Designing a minibinder against a Prevotella DUF721 domain-containing protein

Our target was a DUF721 domain-containing protein from an unclassified Prevotella: MKRSEAKSLGQIIDEAINMTGQADDFNAYRLSSLWPDVVGQAINRMTTRRYVDSNHIFHVYLTSAVVKNELSFNRTALVEALNKAVGSTVITDIKFH

The starting minibinder was: HEPLTEEEEEERQRRLRRARREARKHWRRAERIARRLQEVMAQGGEAEEEERRLWQQLVAVLRKFLSAPVEEQRLQMMAN

Modelled complex:
Amino acid sequence: MKRSEAKSLGQIIDEAINMTGQADDFNAYRLSSLWPDVVGQAINRMTTRRYVDSNHIFHVYLTSAVVKNELSFNRTALVEALNKAVGSTVITDIKFH
Amino acid sequence: HEPLTEEEEEERQRRLRRARREARKHWRRAERIARRLQEVMAQGGEAEEEERRLWQQLVAVLRKFLSAPVEEQRLQMMAN
Repeated sequence: MKRSEAKSLGQIIDEAINMTGQADDFNAYRLSSLWPDVVGQAINRMTTRRYVDSNHIFHVYLTSAVVKNELSFNRTALVEALNKAVGSTVITDIKFH
Repeated sequence: HEPLTEEEEEERQRRLRRARREARKHWRRAERIARRLQEVMAQGGEAEEEERRLWQQLVAVLRKFLSAPVEEQRLQMMAN
């Protein structure tokens, strides 16, 4: 009986990313790519641009003022959800535009 | 009145598509190397040189991967 305890593909990739010295760039990309999973497809379709800046702020551009206001009201919960989805603390705040 | 021409907008979109394709290509290569590395590590023991080579290959491919997503985001930041 063999356990599948050997490193998972995810663990191997995470270790290799750390060896690149570019973990911050990778985690910023991962966080941005997880936006649809956290907010759902409807809000994602209203999102025109998104990126993490060098100050660890996630910039999100939305076409709907109503959605922008709703998400701004839940900013802290969104920061926590996005960081949890990545598995590390990547951002400290979100700016909605 | 000189907005982006149709050719200029088509070129920008072509660059975005190319950057996305290159990112997917390098990511798939990284996954293949990671699977090979997982198999080698599971065999145990005597493949230490092959394991080291696979780690070096994986790191190199991931560096190439990260170049493409950075270019894609830069193009998106400049869309407005």

All structures and binding effects described here were predicted computationally rather than measured.

We begin with Gln38Glu + Glu72Asp. In the starting binder, our first parent, Gln38 hydrogen-bonded to the backbone of target Lys7 and lay against Leu9 and Ile12, while Glu72 had no steady partner. Predicted binding was diminished. The binder shifted, and Glu38 bonded to the backbone of target Leu9 instead. Glutamate lacks glutamine's hydrogen-bond donor, which may explain the switch.

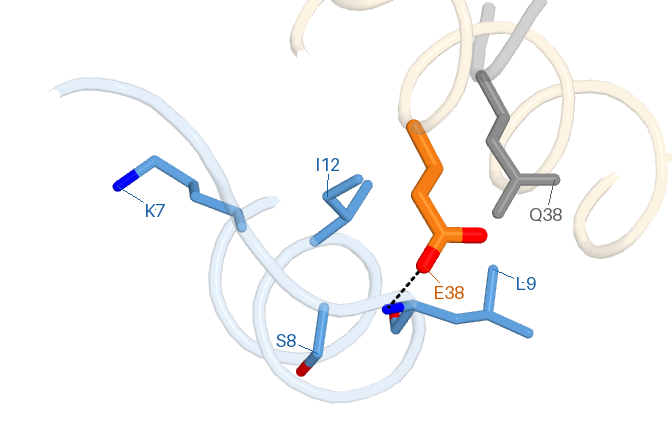
Gln38Glu by target Lys7, Leu9 and Ile12, with the old side chain gray, the new one orange and target residues blue. Dashes in these pictures mark polar contacts in a single prediction; only those that persist from model to model count as bonds in the text.

In Leu66Ile + Glu72Asp, the same aspartate accompanied a mutation of the leucine touching target Gln22 and Phe26. Modelled binding improved, and this mutant became the parent. In a shifted pose, Ile66 met target Asp25 and Phe26, binder Leu62 reached Phe26 too, and Asp72 grazed target Arg50. Isoleucine's branching may have seated the helix better, though neither mutation was tried alone.

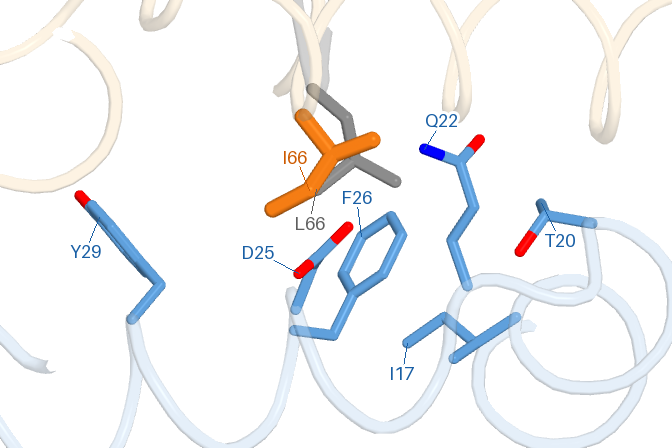
Leu66Ile among target Gln22, Asp25 and Phe26.

Met41Trp + Leu62Phe enlarged two side chains: Met41 had rested on target Lys7, and Leu62 on Ala16, Ile17 and Phe26. Computed binding deteriorated sharply. The binder could no longer be placed reliably, so we have no new contacts to inspect. Crowding by either ring is a plausible cause.

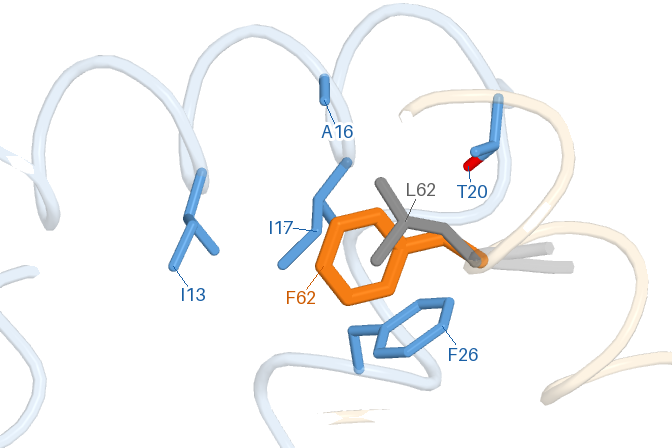
Leu62Phe with target Ala16, Ile17 and Phe26.

Glu31Asn + Glu71Lys replaced one glutamate that skimmed target Leu9 and Ile13 and another that formed a salt bridge with Arg49. The prediction was binding probably indistinguishable from the parent's, so the parent stayed. The bridge vanished, but binder Met41 reached target Ile12 and Pro69 reached target Tyr29, perhaps in compensation.

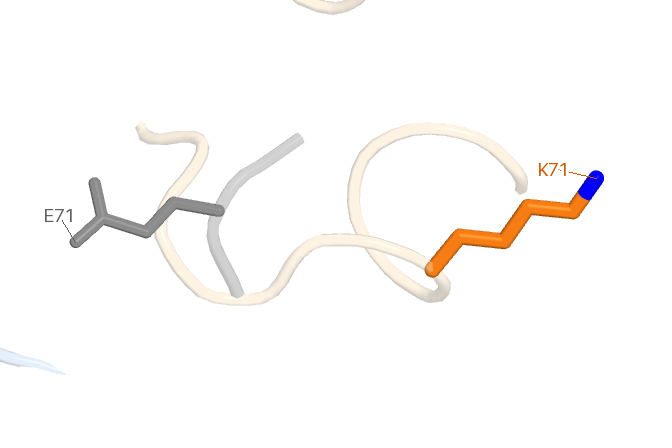
Glu71Lys, with the old binder laid onto the new pose and no target residue near enough to draw.

Now consider Asp72Leu + Leu75Ile. Asp72 had only grazed target Arg50, and Leu75 had no lasting contact. The pair weakened predicted binding. Leu72 brushed target Tyr29, Ile75 remained free, and the shifted binder gained contacts elsewhere, so the contacts do not explain the loss.

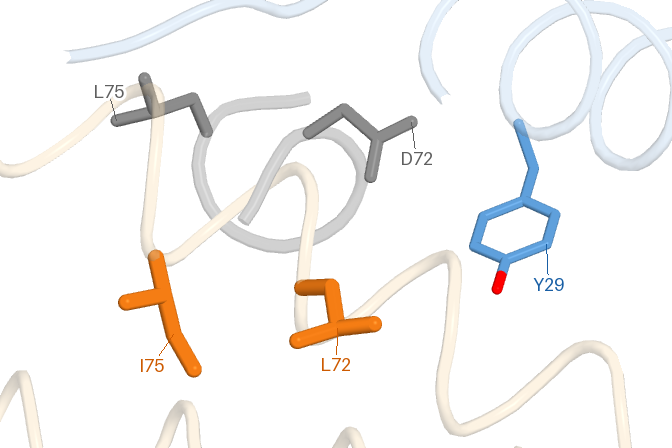
Asp72Leu + Leu75Ile with target Tyr29, the old binder overlaid on the new pose.

Arg12Ala + Phe65Tyr removed a positive charge beside target Arg49 and added a hydroxyl to the ring lying against target Phe26 and Tyr29. Modelled binding fell below the parent's. Ala12 made no steady contact, and Tyr65 kept only Phe26. Losing aromatic packing may have outweighed any relief from charge repulsion.

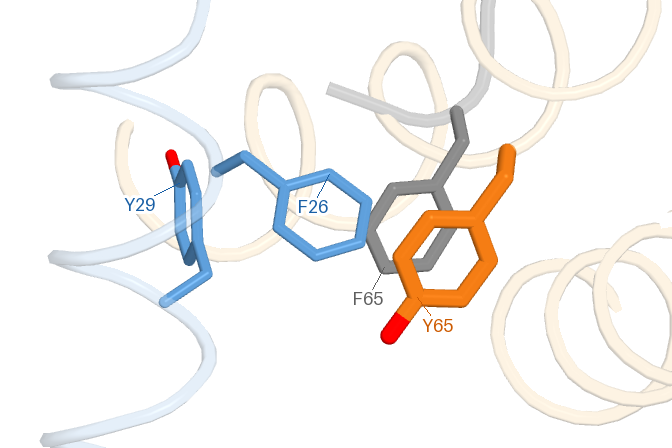
Phe65Tyr beside target Phe26 and Tyr29.

Leu62Met + Glu71Asp changed the leucine on target Ala16, Ile17 and Phe26 and the glutamate paired with Arg49. Computed binding deteriorated. Met62 kept the same neighbours, but the shorter Asp71 lost the salt bridge, and the binder's first helix lost some packing on target Leu9 and Ile12. Flexible methionine may fit this patch less well.

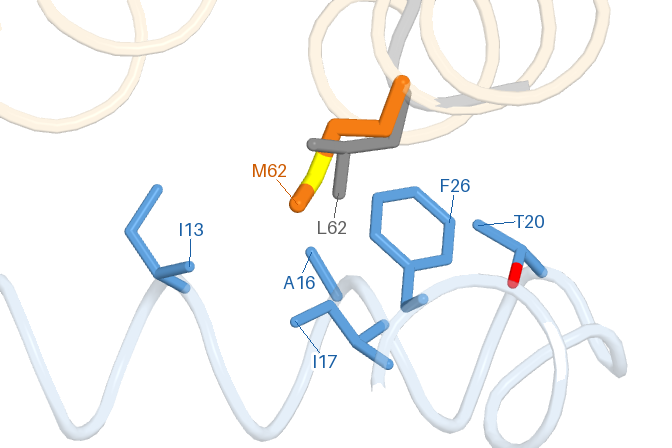
Leu62Met facing target Ala16, Ile17 and Phe26.

Phe65His + Asp72Lys altered the ring on target Phe26 and Tyr29 and reversed a charge near Arg50. This mutant was predicted to bind much more loosely. The pose moved, His65 held only Phe26, and Lys72 lay against Tyr29. Like tyrosine, histidine is more polar than phenylalanine, which may suit this aromatic patch poorly, although the lysine could share the blame.

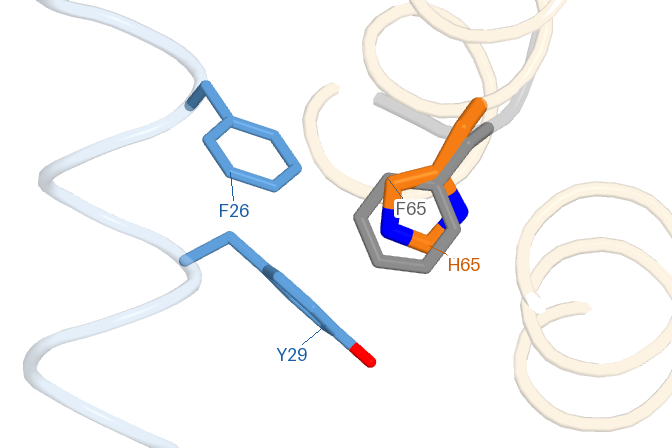
Phe65His with target Phe26 and Tyr29.

Take Trp27Arg + Ile66Val. Trp27 had covered target Ile13, and Ile66 had touched Asp25 and Phe26. Expected binding was reduced. Arg27 found no steady partner, whereas Val66 kept its neighbours and added target Gln22. That points tentatively to the loss of tryptophan's broad nonpolar face.

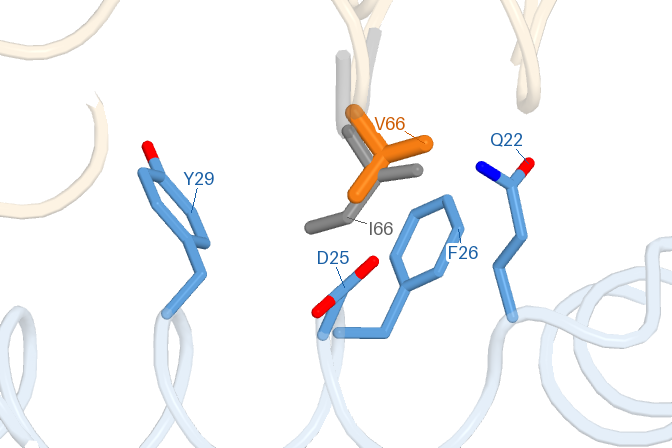
Ile66Val near target Gln22, Asp25 and Phe26.

Val59Ile + Ile66Leu enlarged the valine on target Ala16, Met19 and Thr20 and restored leucine where Ile66 met Asp25 and Phe26. Predicted binding declined against the parent. Ile59 kept the same partners, while Leu66 traded target Asp25 for Gln22. This fits a preference for isoleucine over leucine at 66, though extra bulk at 59 could also have hurt.

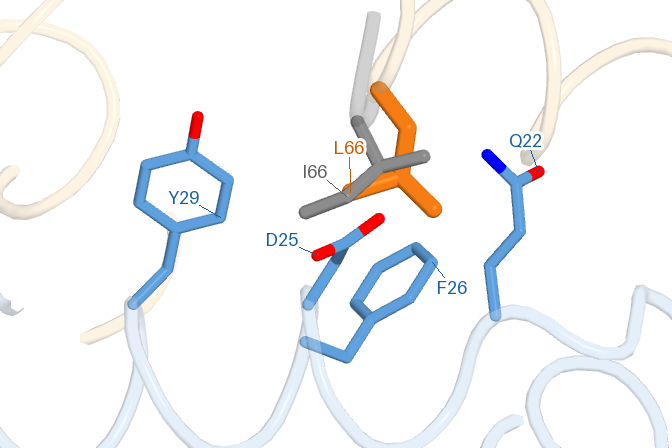
Ile66Leu near target Gln22, Asp25 and Phe26.

Leu75Tyr + Gln76Arg changed two residues that had no steady hold on the target in this parent. Computed binding remained comparable. Tyr75 stayed unengaged and Arg76 only skimmed target Asp25, presumably too lightly for their opposite charges to matter.

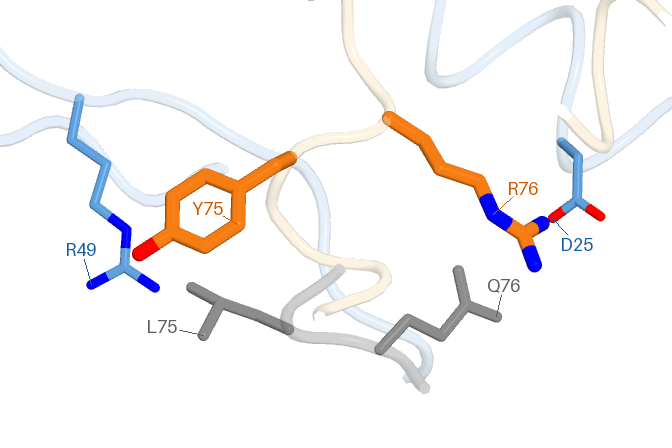
Leu75Tyr + Gln76Arg with target Asp25 and Arg49, the old binder overlaid on the new pose.

In Leu37Phe + Gln38Asn, both original residues had touched target Ile12, and Gln38 also bonded to the Lys7 backbone. The prediction was far looser binding. The replacements kept those contacts, but binder Trp55 lost Ile12. A bulkier ring or a shorter amide may have disturbed packing there, though the contacts hardly account for so large a drop.

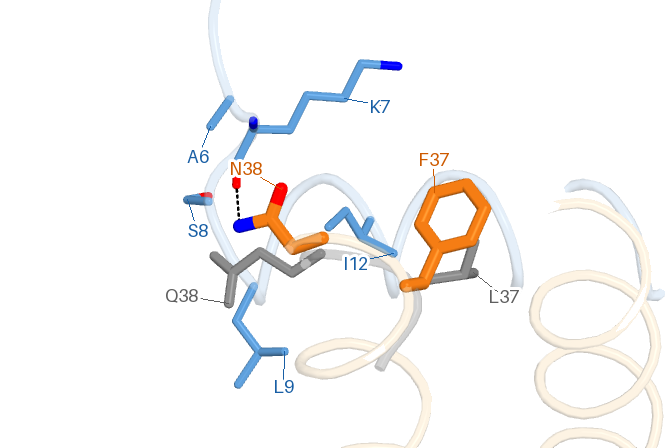
Leu37Phe + Gln38Asn beside target Lys7 and Ile12.

We turn to Pro69Ala + Met77Ala, at two positions in the binder's second helix with no steady target contact in the parent. Predicted binding was greatly enhanced, and this mutant became the parent. The binder resettled, with Ala69 on target Tyr29 and Ala77 on target Tyr51. Binder Trp27 gained target Phe26 and Met41 gained Ile12, although some contacts went, including Arg63's hydrogen bond to the target Thr20 backbone. Proline interrupts a helix's backbone hydrogen bonding, so removing it may have let this stretch lie better against the target. The smaller residue at 77 may also have helped.

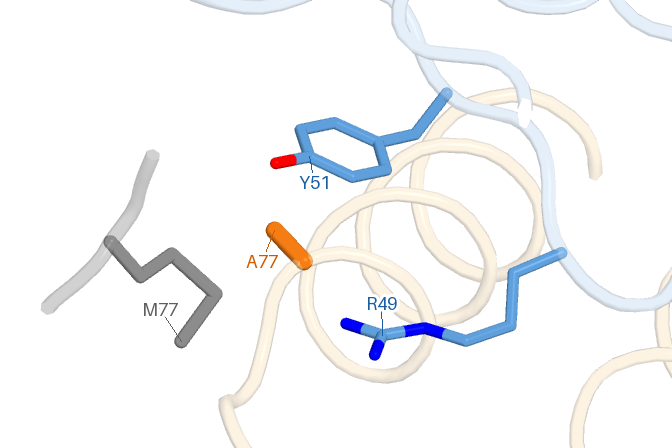
Met77Ala with target Arg49 and Tyr51, the old binder overlaid on the new pose.

Ala23Phe + Ala77Asp replaced one alanine that brushed target Tyr29 and another resting on Tyr51. Modelled binding fell far below the new parent's. Phe23 still only brushed Tyr29, Asp77 scarcely reached target Arg49 and Tyr51, and binder Asp72 and Gln73 both lost Tyr29. A short, charged side chain probably sits poorly against Tyr51's ring, but the phenylalanine may have contributed.

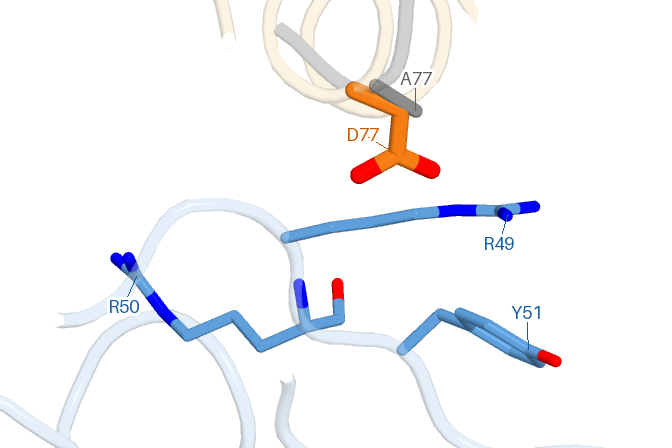
Ala77Asp with target Arg49, Arg50 and Tyr51, the old binder overlaid on the new pose.

Leu58Ala + Val70Ile trimmed the leucine on target Ala16 and enlarged the valine on Asp25. Computed binding stayed about level. Ala58 nearly lost Ala16, Ile70 kept Asp25, and binder Ala34 picked up target Ile12. Either Leu58 contributed little or the changes offset each other.

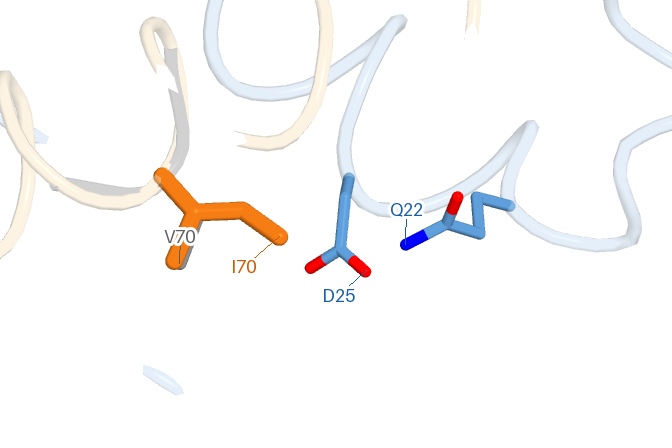
Val70Ile beside target Gln22 and Asp25.

Before Glu31Trp + Ala77Gln, Glu31 had grazed target Leu9 and Ala77 had rested on Tyr51. Predicted binding was hard to distinguish from the parent's. Trp31 covered target Leu9 and Ile13, but binder Ala34 lost Leu9, perhaps an even trade. Gln77 kept Tyr51, suggesting that this position need not be tiny.

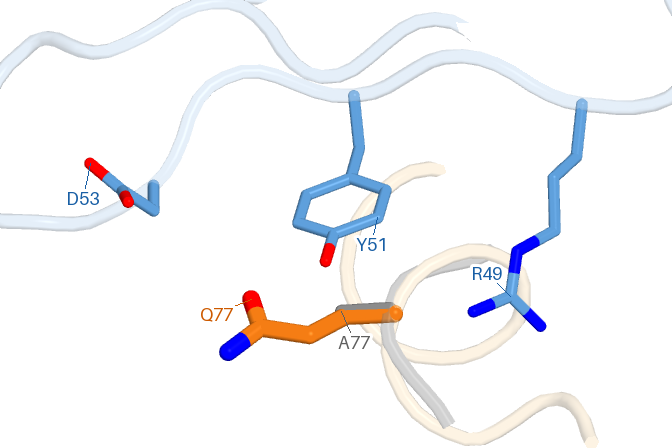
Ala77Gln near target Arg49, Tyr51 and Asp53.

Now take Ala42Gly + Gln76Asn. Ala42 had no steady partner, while in this parent Gln76 lay on target Tyr51, hydrogen-bonded to the Arg50 backbone and used its own backbone to bond to Arg49. Expected binding was essentially unaffected. Gly42 skimmed target Arg3, and Asn76 lost only the Arg50 bond, which therefore seemed dispensable.

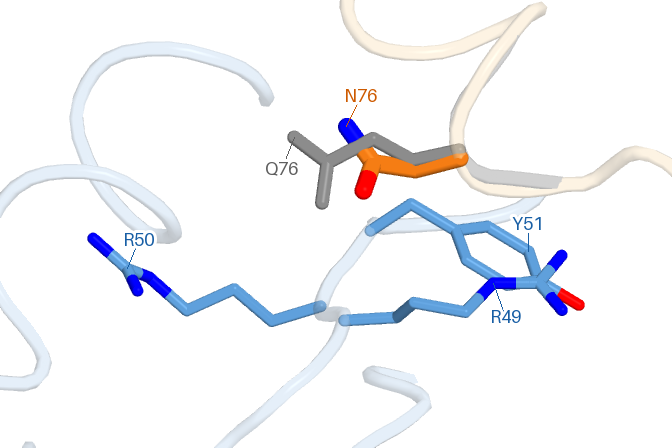
Gln76Asn along target Arg49, Arg50 and Tyr51.

Ala69Val + Gln76Glu changed the alanine on target Tyr29 and that same glutamine along Arg49, Arg50 and Tyr51. Modelled binding held steady. Both replacements kept their partners, and Glu76 also leaned on Arg49, while binder Asp72 and Gln73 lost Tyr29. Small gains and losses may have cancelled.

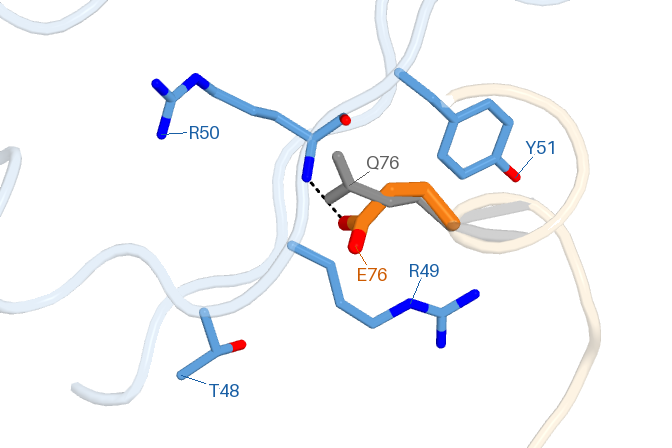
Gln76Glu along target Arg49, Arg50 and Tyr51.

The best design overall thus carried Leu66Ile + Pro69Ala + Glu72Asp + Met77Ala and was predicted to bind far better than the start: HEPLTEEEEEERQRRLRRARREARKHWRRAERIARRLQEVMAQGGEAEEEERRLWQQLVAVLRKFISAAVEDQRLQAMAN

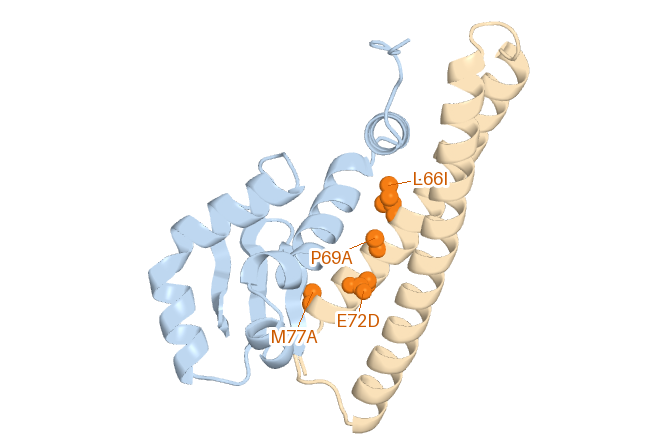
The final complex, with the target pale blue, the binder pale orange and side chains that differ from the start as orange spheres.

So what does this target want? The predictions favored a well-fitted nonpolar face against the target's helical Leu9, Ile12, Ile13, Ala16, Ile17 and Met19, supplied chiefly by binder Trp27, Ala34, Leu37, Met41, Trp55, Val59 and Leu62, with Gln38 bonding to the target Lys7 backbone. Around target Phe26 and Tyr29, they favored phenylalanine at binder position 65, isoleucine at 66, and alanine or valine at 69. Along the target strand, they favored a backbone hydrogen bond from binder position 76 to Arg49, where glutamine, asparagine and glutamate all served, and alanine or glutamine at 77 against Tyr51.

The predictions argued against designs with proline at binder position 69, aromatic bulk at 37, 41 or 62, methionine at 62, more polar rings at 65, arginine at 27, aspartate at 77, or glutamate or asparagine at 38. Because the mutations always came in pairs, each of these single-position preferences remains an inference.